Interviewer: The target is a DUF4890 domain-containing protein from Larkinella.
Target sequence: MHRVILSAAIVLLLSGPLRAQSTLSAEQKTQLKAWQEANLAELNLTEEQKPKVEAIQQTYRQGLADLKNSNGSRLAKYRTYNDLKERRNQQMSEVLTREQYKTYRQQQEEQEKELKKRRSSRN
Starting binder sequence: EEEEEEELEDLTLEELERIVDMFESMLFAAAIAAVEEGTEEAELQFESFEQDFDQFMDAVEKKLQQ

Co-folded model of the target and the binder:
Amino acid sequence: MHRVILSAAIVLLLSGPLRAQSTLSAEQKTQLKAWQEANLAELNLTEEQKPKVEAIQQTYRQGLADLKNSNGSRLAKYRTYNDLKERRNQQMSEVLTREQYKTYRQQQEEQEKELKKRRSSRN
Amino acid sequence: EEEEEEELEDLTLEELERIVDMFESMLFAAAIAAVEEGTEEAELQFESFEQDFDQFMDAVEKKLQQ
């Protein structure tokens, strides 16, 4: 499921002079959005937790934006990205309950497994 | 590209594979971020990551052919 979304994004980039400044199709955006919404719903966030989780996610997205603009090598960017992930996990552990955090980490593990499977299988 | 080739020479195949896995994870994270932001700027950011990833993979493939 997830690797189809990533593969389609790559294919659309190569064919995309027809799409104004977007490499993600409407279908891809819908699937990614549904995936994110399902993950957040699974956490059963309280109303107090919701703005805190959103703030953590915004900090993470800003870190990704800063990484794109950095002048470092790709190896340095890889190390910085790893630090961003670890920092987000630490911040989530401070906001989420133990049970919610366990679910959050399982979601991250499933995502990583699906991405790794994509490299070894196209069919 | 020339800087990438020099850095790649010091890596084992196992280290290189882990970095490729992490770059794919980073590209996917950028796609998620683009959807969450919902702006053209965030989509351009994703395009930039995708271009960097494609260039990185070209360097990796070139290195492995030697």
């Amino acid at each position: 499921m997830h690797r189809v979304i990533l593969s389609a994004a790559i294919v659309l980039l190569l064919s995309g002079p027809l799409r104004a400044q977007s490499t993600l199709s409407a279908e891809q955006k819908t699937q990614l959005k549904a995936w994110q919404e399902a993950n957040l719903a699974e956490l059963n966030l309280t109303e107090e937790q919701k703005p805190k989780v959103e703030a953590i996610q915004q900090t993470y997205r800003q870190g990704l934006a800063d990484l794109k603009n950095s002048n470092g090598s790709r190896l340095a960017k890889y190390r910085t990205y790893n630090d961003l992930k670890e920092r987000r996990n630490q911040q989530m552990s401070e906001v989420l309950t133990r049970e919610q955090y366990k679910t959050y980490r399982q979601q991250q593990e499933e995502q990583e497994k699906e991405l790794k499977k994509r490299r070894s299988s196209r069919n | 590209e020339e800087e990438e080739e020099e850095e790649l020479e010091d890596l084992t195949l196992e280290e290189l594979e882990r970095i490729v896995d992490m770059f794919e994870s980073m590209l996917f994270a950028a796609a998620i971020a683009a959807v969450e932001e919902g702006t053209e700027e965030a989509e351009l950011q994703f395009e930039s990551f995708e271009q960097d990833f494609d260039q990185f993979m070209d360097a990796v493939e070139k290195k492995l052919q030697q």
No binding has been measured for anything discussed here; the structures and the outcomes are all computed predictions.

Interviewer: Begin with helix 3 of the binder, and tyrosine in place of Phe46. Is that variant predicted to bind worse than the best design so far, which is the starting design?

Designer: No, the two are predicted to be comparable, so the starting design stays. Phe46 packs on the target's Thr23 and Leu24; Tyr46 packs on the target's Leu13 and Leu24. Both are large aromatic residues, which probably explains why little changes.

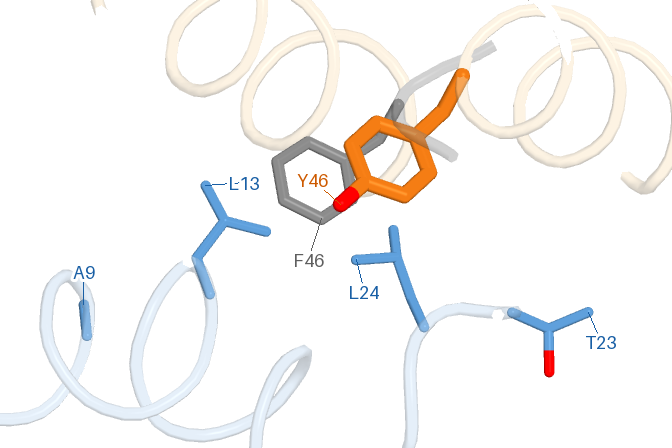
Tyrosine in place of Phe46 (new side chain orange, old one gray), near the target's Leu13, Thr23 and Leu24 (blue). Only one of the repeated predictions is pictured each time, with dashes for its possible hydrogen bonds; the text goes by what most predictions agree on, which may be fewer bonds.

Interviewer: Further along helix 3, histidine in place of Phe56. Stronger binder, weaker binder, or no change?

Designer: Weaker binder, by the prediction, and the mutation is dropped. Phe56 packs on the target's Arg74. The model can't place the variant reliably, so there are no new contacts to read. Histidine's smaller, more polar ring may simply cover the arginine less well.

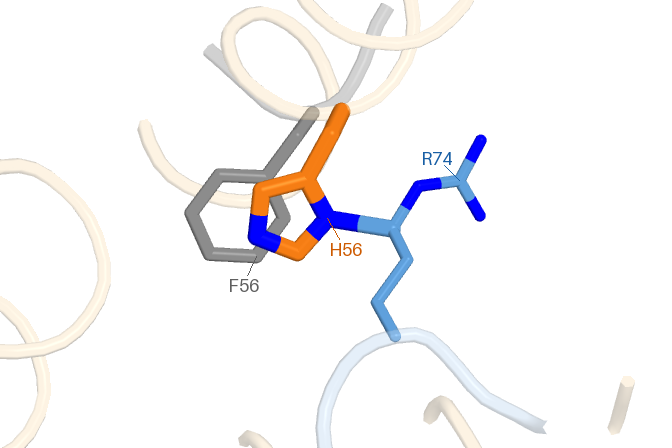
Histidine in place of Phe56, beside the target's Arg74.

Interviewer: Now two mutations together: tryptophan in place of Glu37 at the end of helix 2, and glutamine in place of Asp52 in helix 3. What do you anticipate for binding?

Designer: A predicted decline, so neither is kept. Glu37 forms a salt bridge with the target's Arg61. Asp52 forms salt bridges with the target's Arg74 and Lys77, and its backbone also hydrogen-bonds to Arg74. The variant has no trustworthy pose. Losing two negative charges opposite basic residues is a likely cause, but the pair can't be separated.

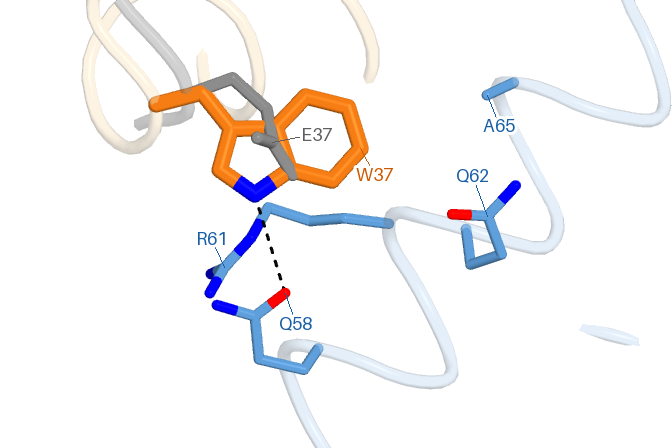
Tryptophan in place of Glu37, near the target's Arg61, Gln62 and Ala65.

Interviewer: What is the effect on affinity of glutamine in place of Glu47, in helix 3?

Designer: No discernible effect on predicted affinity; the starting design remains the best design so far. Glu47 packs on the target's Thr23, while Gln47 only grazes Ser22 and Thr23. Elsewhere, the binder's Glu37 no longer packs on Arg61. Glu47 has no basic partner on the target, so its charge is probably not doing much.

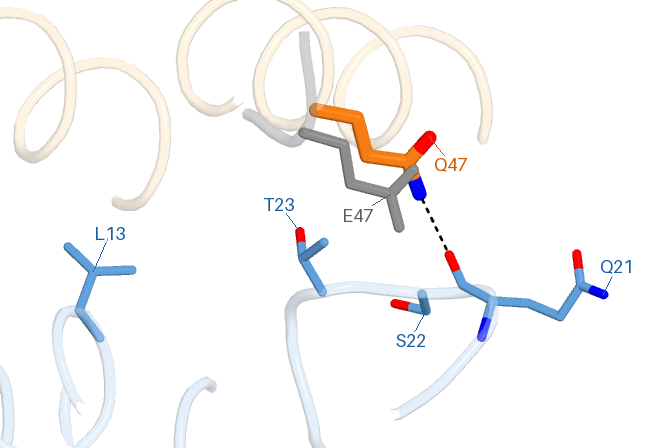
Glutamine in place of Glu47, near the target's Ser22 and Thr23.

Interviewer: Three at once: isoleucine in place of Phe28 in helix 2, and in helix 3 phenylalanine in place of Glu43 and histidine in place of Gln45. Would that disrupt binding?

Designer: Yes, binding is predicted to be weaker, and all three are dropped. Phe28 packs on the target's Leu32 and Gln111, Glu43 forms a salt bridge with Lys29, and Gln45 packs on Ala65 and Lys68. No reliable pose shows what replaces those contacts. Lost aromatic bulk and lost charge are both plausible causes, and nothing here divides the blame.

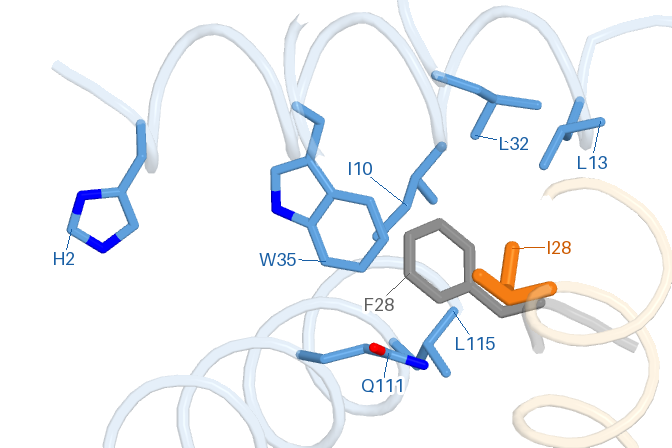
Isoleucine in place of Phe28, near the target's Leu13, Leu32, Trp35 and Gln111.

Interviewer: Tryptophan in place of Leu44, with isoleucine in place of Asp52, both in helix 3. Is this variant worse than the best design so far?

Designer: Yes, it's predicted to be worse, and the starting design stands. Leu44 has no steady contact with the target, whereas Asp52 has its salt bridges to Arg74 and Lys77. Isoleucine can't form those, which may be the cost, though the tryptophan could contribute. The variant's pose is too uncertain to say.

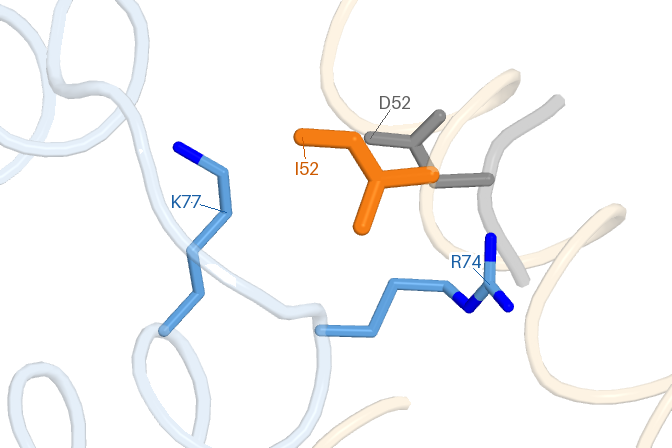
Isoleucine in place of Asp52, near the target's Arg74 and Lys77.

Interviewer: Proline in place of Asp52, on its own. Stronger, weaker, or no change?

Designer: Weaker, and by a large margin in the prediction, so Asp52 stays. Again the pose can't be trusted. Proline removes the negative charge facing Arg74 and Lys77 and also fits poorly within a helix. Either could be responsible.

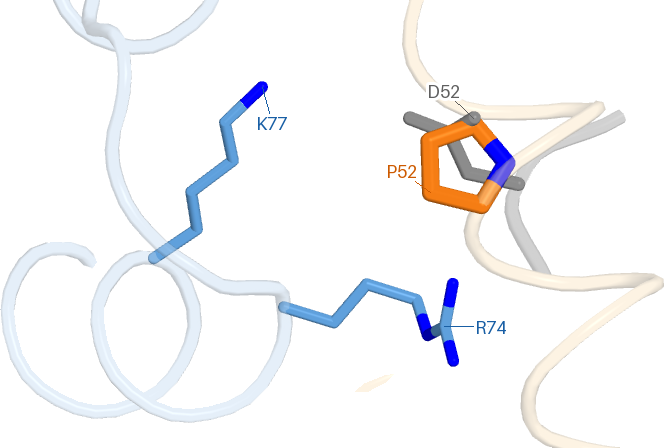
Proline in place of Asp52, near the target's Arg74 and Lys77.

Interviewer: In helix 1, leucine in place of Glu4. What outcome would you anticipate?

Designer: Essentially no change is predicted, and Glu4 is retained. Glu4 packs on the target's Arg74 and forms a salt bridge with it; Leu4 keeps the packing and loses the salt bridge. That charge pair seems dispensable here, perhaps because Asp52 also pairs with Arg74.

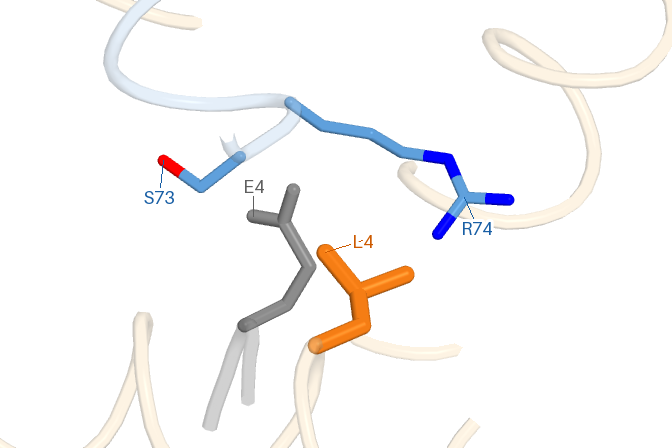
Leucine in place of Glu4, near the target's Ser73 and Arg74.

Interviewer: In helix 2, phenylalanine in place of Met22. What does that do to affinity?

Designer: Predicted affinity decreases, so the mutation isn't kept. Met22 packs on the target's Tyr78 and Tyr81. The variant's pose is unreliable, but methionine's flexible chain may fit between its neighbors better than a rigid ring.

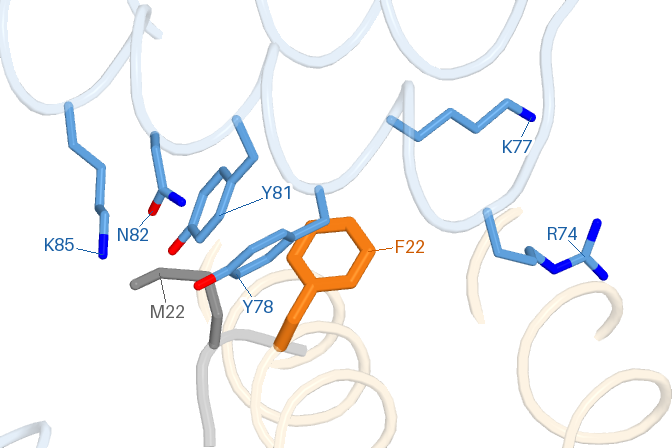
Phenylalanine in place of Met22, near the target's Lys77, Tyr78 and Tyr81.

Interviewer: Still in helix 2, valine in place of Ala34. Would it disrupt binding?

Designer: No, it's predicted to enhance binding, and this variant becomes the best design so far. Ala34 hardly reaches the target's Leu24, while Val34 packs on it; the added greasy bulk is a reasonable explanation. Other contacts shift too. Glu15 now packs on Leu75, Arg18 on Tyr78 and Ile19 on Arg74, while Glu36 loses its salt bridge with Arg61.

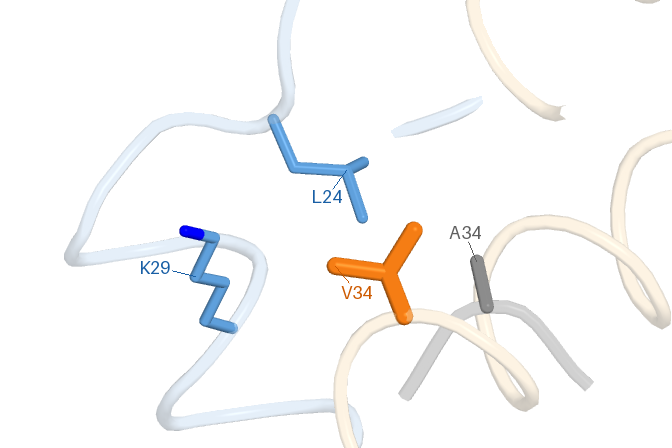
Valine in place of Ala34, near the target's Leu24 and Lys29.

Interviewer: Building on Val34: glutamine in place of Glu4, tyrosine in place of Ala31 in helix 2, and threonine in place of Glu50 in helix 3. Worse than the best design so far?

Designer: Yes, far worse by the prediction, and none is carried forward. Gln4 still packs on the target's Arg74 but without the salt bridge. Ala31 packs on Leu13 and Leu24; Tyr31 packs on Leu18 and Leu24. Thr50's side chain gains a hydrogen bond to the backbone of Gln21. Those contacts don't explain so large a drop. Crowding by the bulky tyrosine is possible, but unproven in a triple variant.

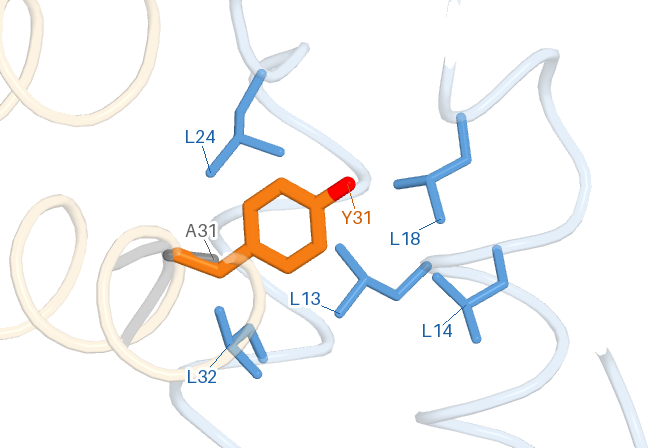
Tyrosine in place of Ala31, near the target's Leu13, Leu18 and Leu24.

Interviewer: Threonine in place of Ala33 in helix 2, together with tyrosine in place of Phe46 again. Which bin?

Designer: Stronger binder, as predicted, and both mutations are carried forward. The direct contacts don't say why. Residue 33 only brushes the target's Arg61 before and after, and Tyr46 keeps Leu13 and Leu24 while giving up Thr23. Elsewhere, Glu24 now packs on Leu115 and Ala29 on Arg61. Tyr46 alone made no difference in the starting design, but that doesn't prove Thr33 earns the credit here.

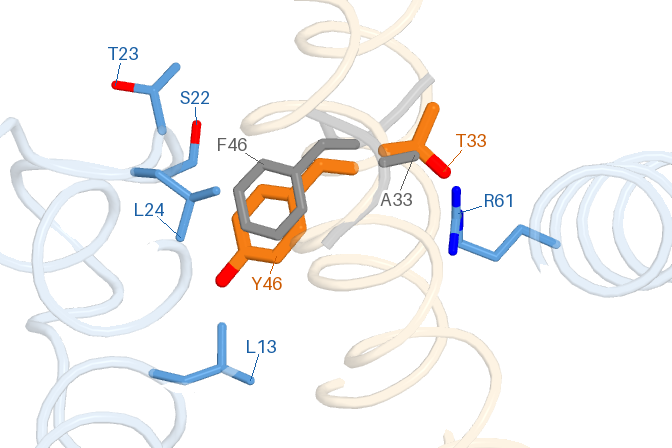
Tyrosine in place of Phe46 and threonine in place of Ala33, near the target's Leu13, Leu24 and Arg61.

Interviewer: On top of those: glutamate in place of Ser25 in helix 2, and in helix 3 threonine in place of Ser48 and glutamate in place of Asp54. What do you expect?

Designer: A predicted improvement, so all three stay. Ser25 hydrogen-bonds to the target's Tyr81; Glu25 instead hydrogen-bonds to Tyr60 and Gln111 and packs on both tyrosines. Thr48 loses a hydrogen bond to Lys68, and Glu54 swaps packing on Leu18 for a faint touch on Arg122. Asp58 gains a salt bridge with Arg122. Glu25's longer reach is the likeliest help, though the three weren't tested apart.

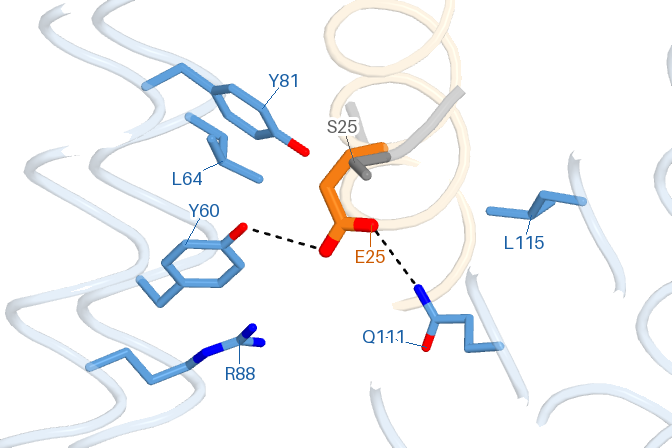
Glutamate in place of Ser25, near the target's Tyr60, Tyr81 and Gln111.

Interviewer: Three in helix 2: valine in place of Ile19, arginine in place of Val20, and leucine in place of Phe28. What is the effect on affinity?

Designer: Predicted affinity falls sharply, and the best design so far is unchanged. Val19 keeps Arg74 but loses Leu75. Arg20 sits near the target's Arg119, positive beside positive. Leu28 keeps Trp35 and Gln111 but loses Leu13 and Leu32. Asp58's salt bridge with Arg122 goes as well. Repulsion at Arg119 is one plausible cause, and the smaller residue at 28 another.

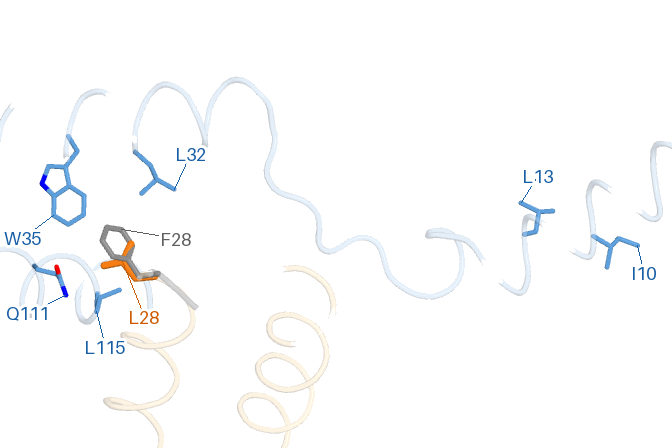
Leucine in place of Phe28, near the target's Leu13, Leu32, Trp35 and Gln111.

Interviewer: Take valine in place of Ile19 by itself. Does that disrupt binding?

Designer: No, predicted binding looks undisturbed, and Ile19 is kept. Val19 still packs on the target's Arg74 and Leu75, as a similar greasy residue might. So the sharp fall in the triple variant probably owes more to Arg20, Leu28 or the combination.

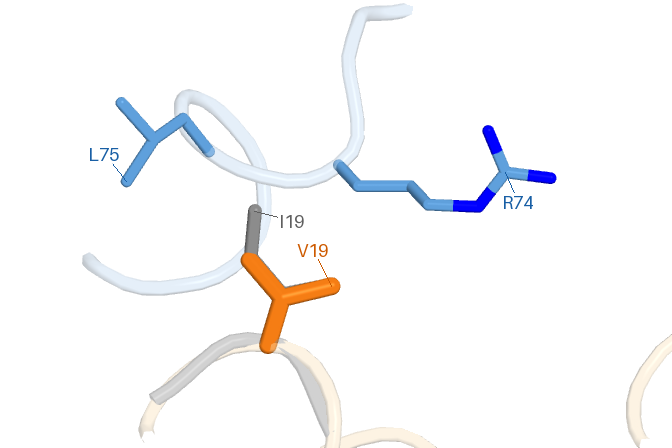
Valine in place of Ile19, near the target's Arg74 and Leu75.

Interviewer: Aspartate in place of Val34, with tryptophan in place of Phe56. Worse than the best design so far?

Designer: Yes, much worse by the prediction, and neither is kept. Val34 packs on the target's Leu24 and Phe56 on Arg74; the variant has no dependable pose. A charged residue facing Leu24 is a likely problem, but the tryptophan's share is unknown.

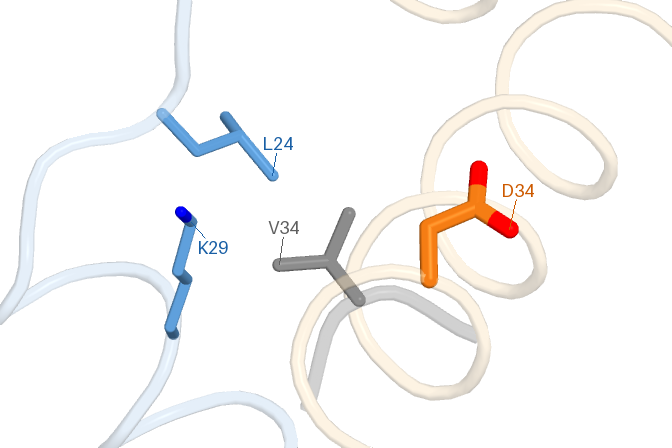
Aspartate in place of Val34, near the target's Leu24 and Lys29.

Interviewer: So which design comes out on top?

Designer: The one carrying Glu25, Thr33, Val34, Tyr46, Thr48 and Glu54, predicted to be far better than the starting design.
Best design: EEEEEEELEDLTLEELERIVDMFEEMLFAAAITVVEEGTEEAELQYETFEQDFEQFMDAVEKKLQQ

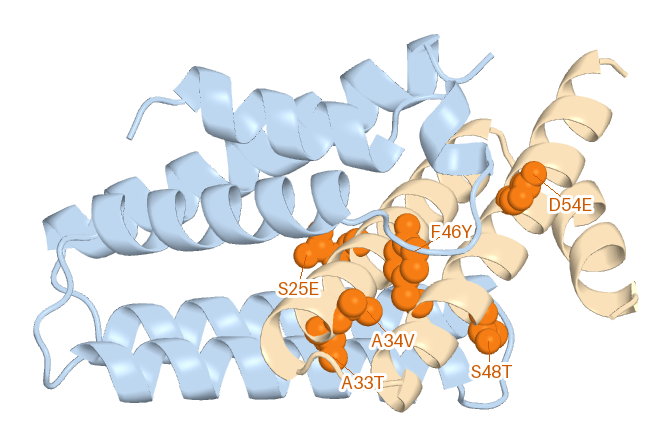
The whole complex, target pale blue and binder pale orange, with the side chains that differ from the starting design as orange spheres.

Interviewer: What does this target want from a binder?

Designer: The predictions favor a greasy face on helix 2, with acids around it. Position 34 wants a modest greasy residue against the target's Leu24: valine beats alanine. Met22, between Tyr78 and Tyr81, is better left alone than made phenylalanine. Phe28 sits among Leu13, Leu32, Trp35 and Gln111, and both variants with a smaller residue there do worse, though always alongside other mutations. Ala31 may need to stay small, on similarly mixed evidence.

The target's many lysines and arginines favor acidic partners. Asp52 is the clearest case: all three replacements are predicted to weaken binding, although only proline was tried alone. Glu43 faces Lys29, and Asp21 and Glu24 face Arg119, so adding positive charge nearby, as at position 20, looks risky. Glutamate at 25 probably helps by reaching Tyr60 and Gln111.

Not every contact matters equally. Position 19 accepts isoleucine or valine, 46 accepts phenylalanine or tyrosine, and in the starting design 4 and 47 tolerate losing their charge. At 56, phenylalanine over Arg74 is the safest choice: histidine alone does worse, and tryptophan was tried only beside a harmful-looking partner.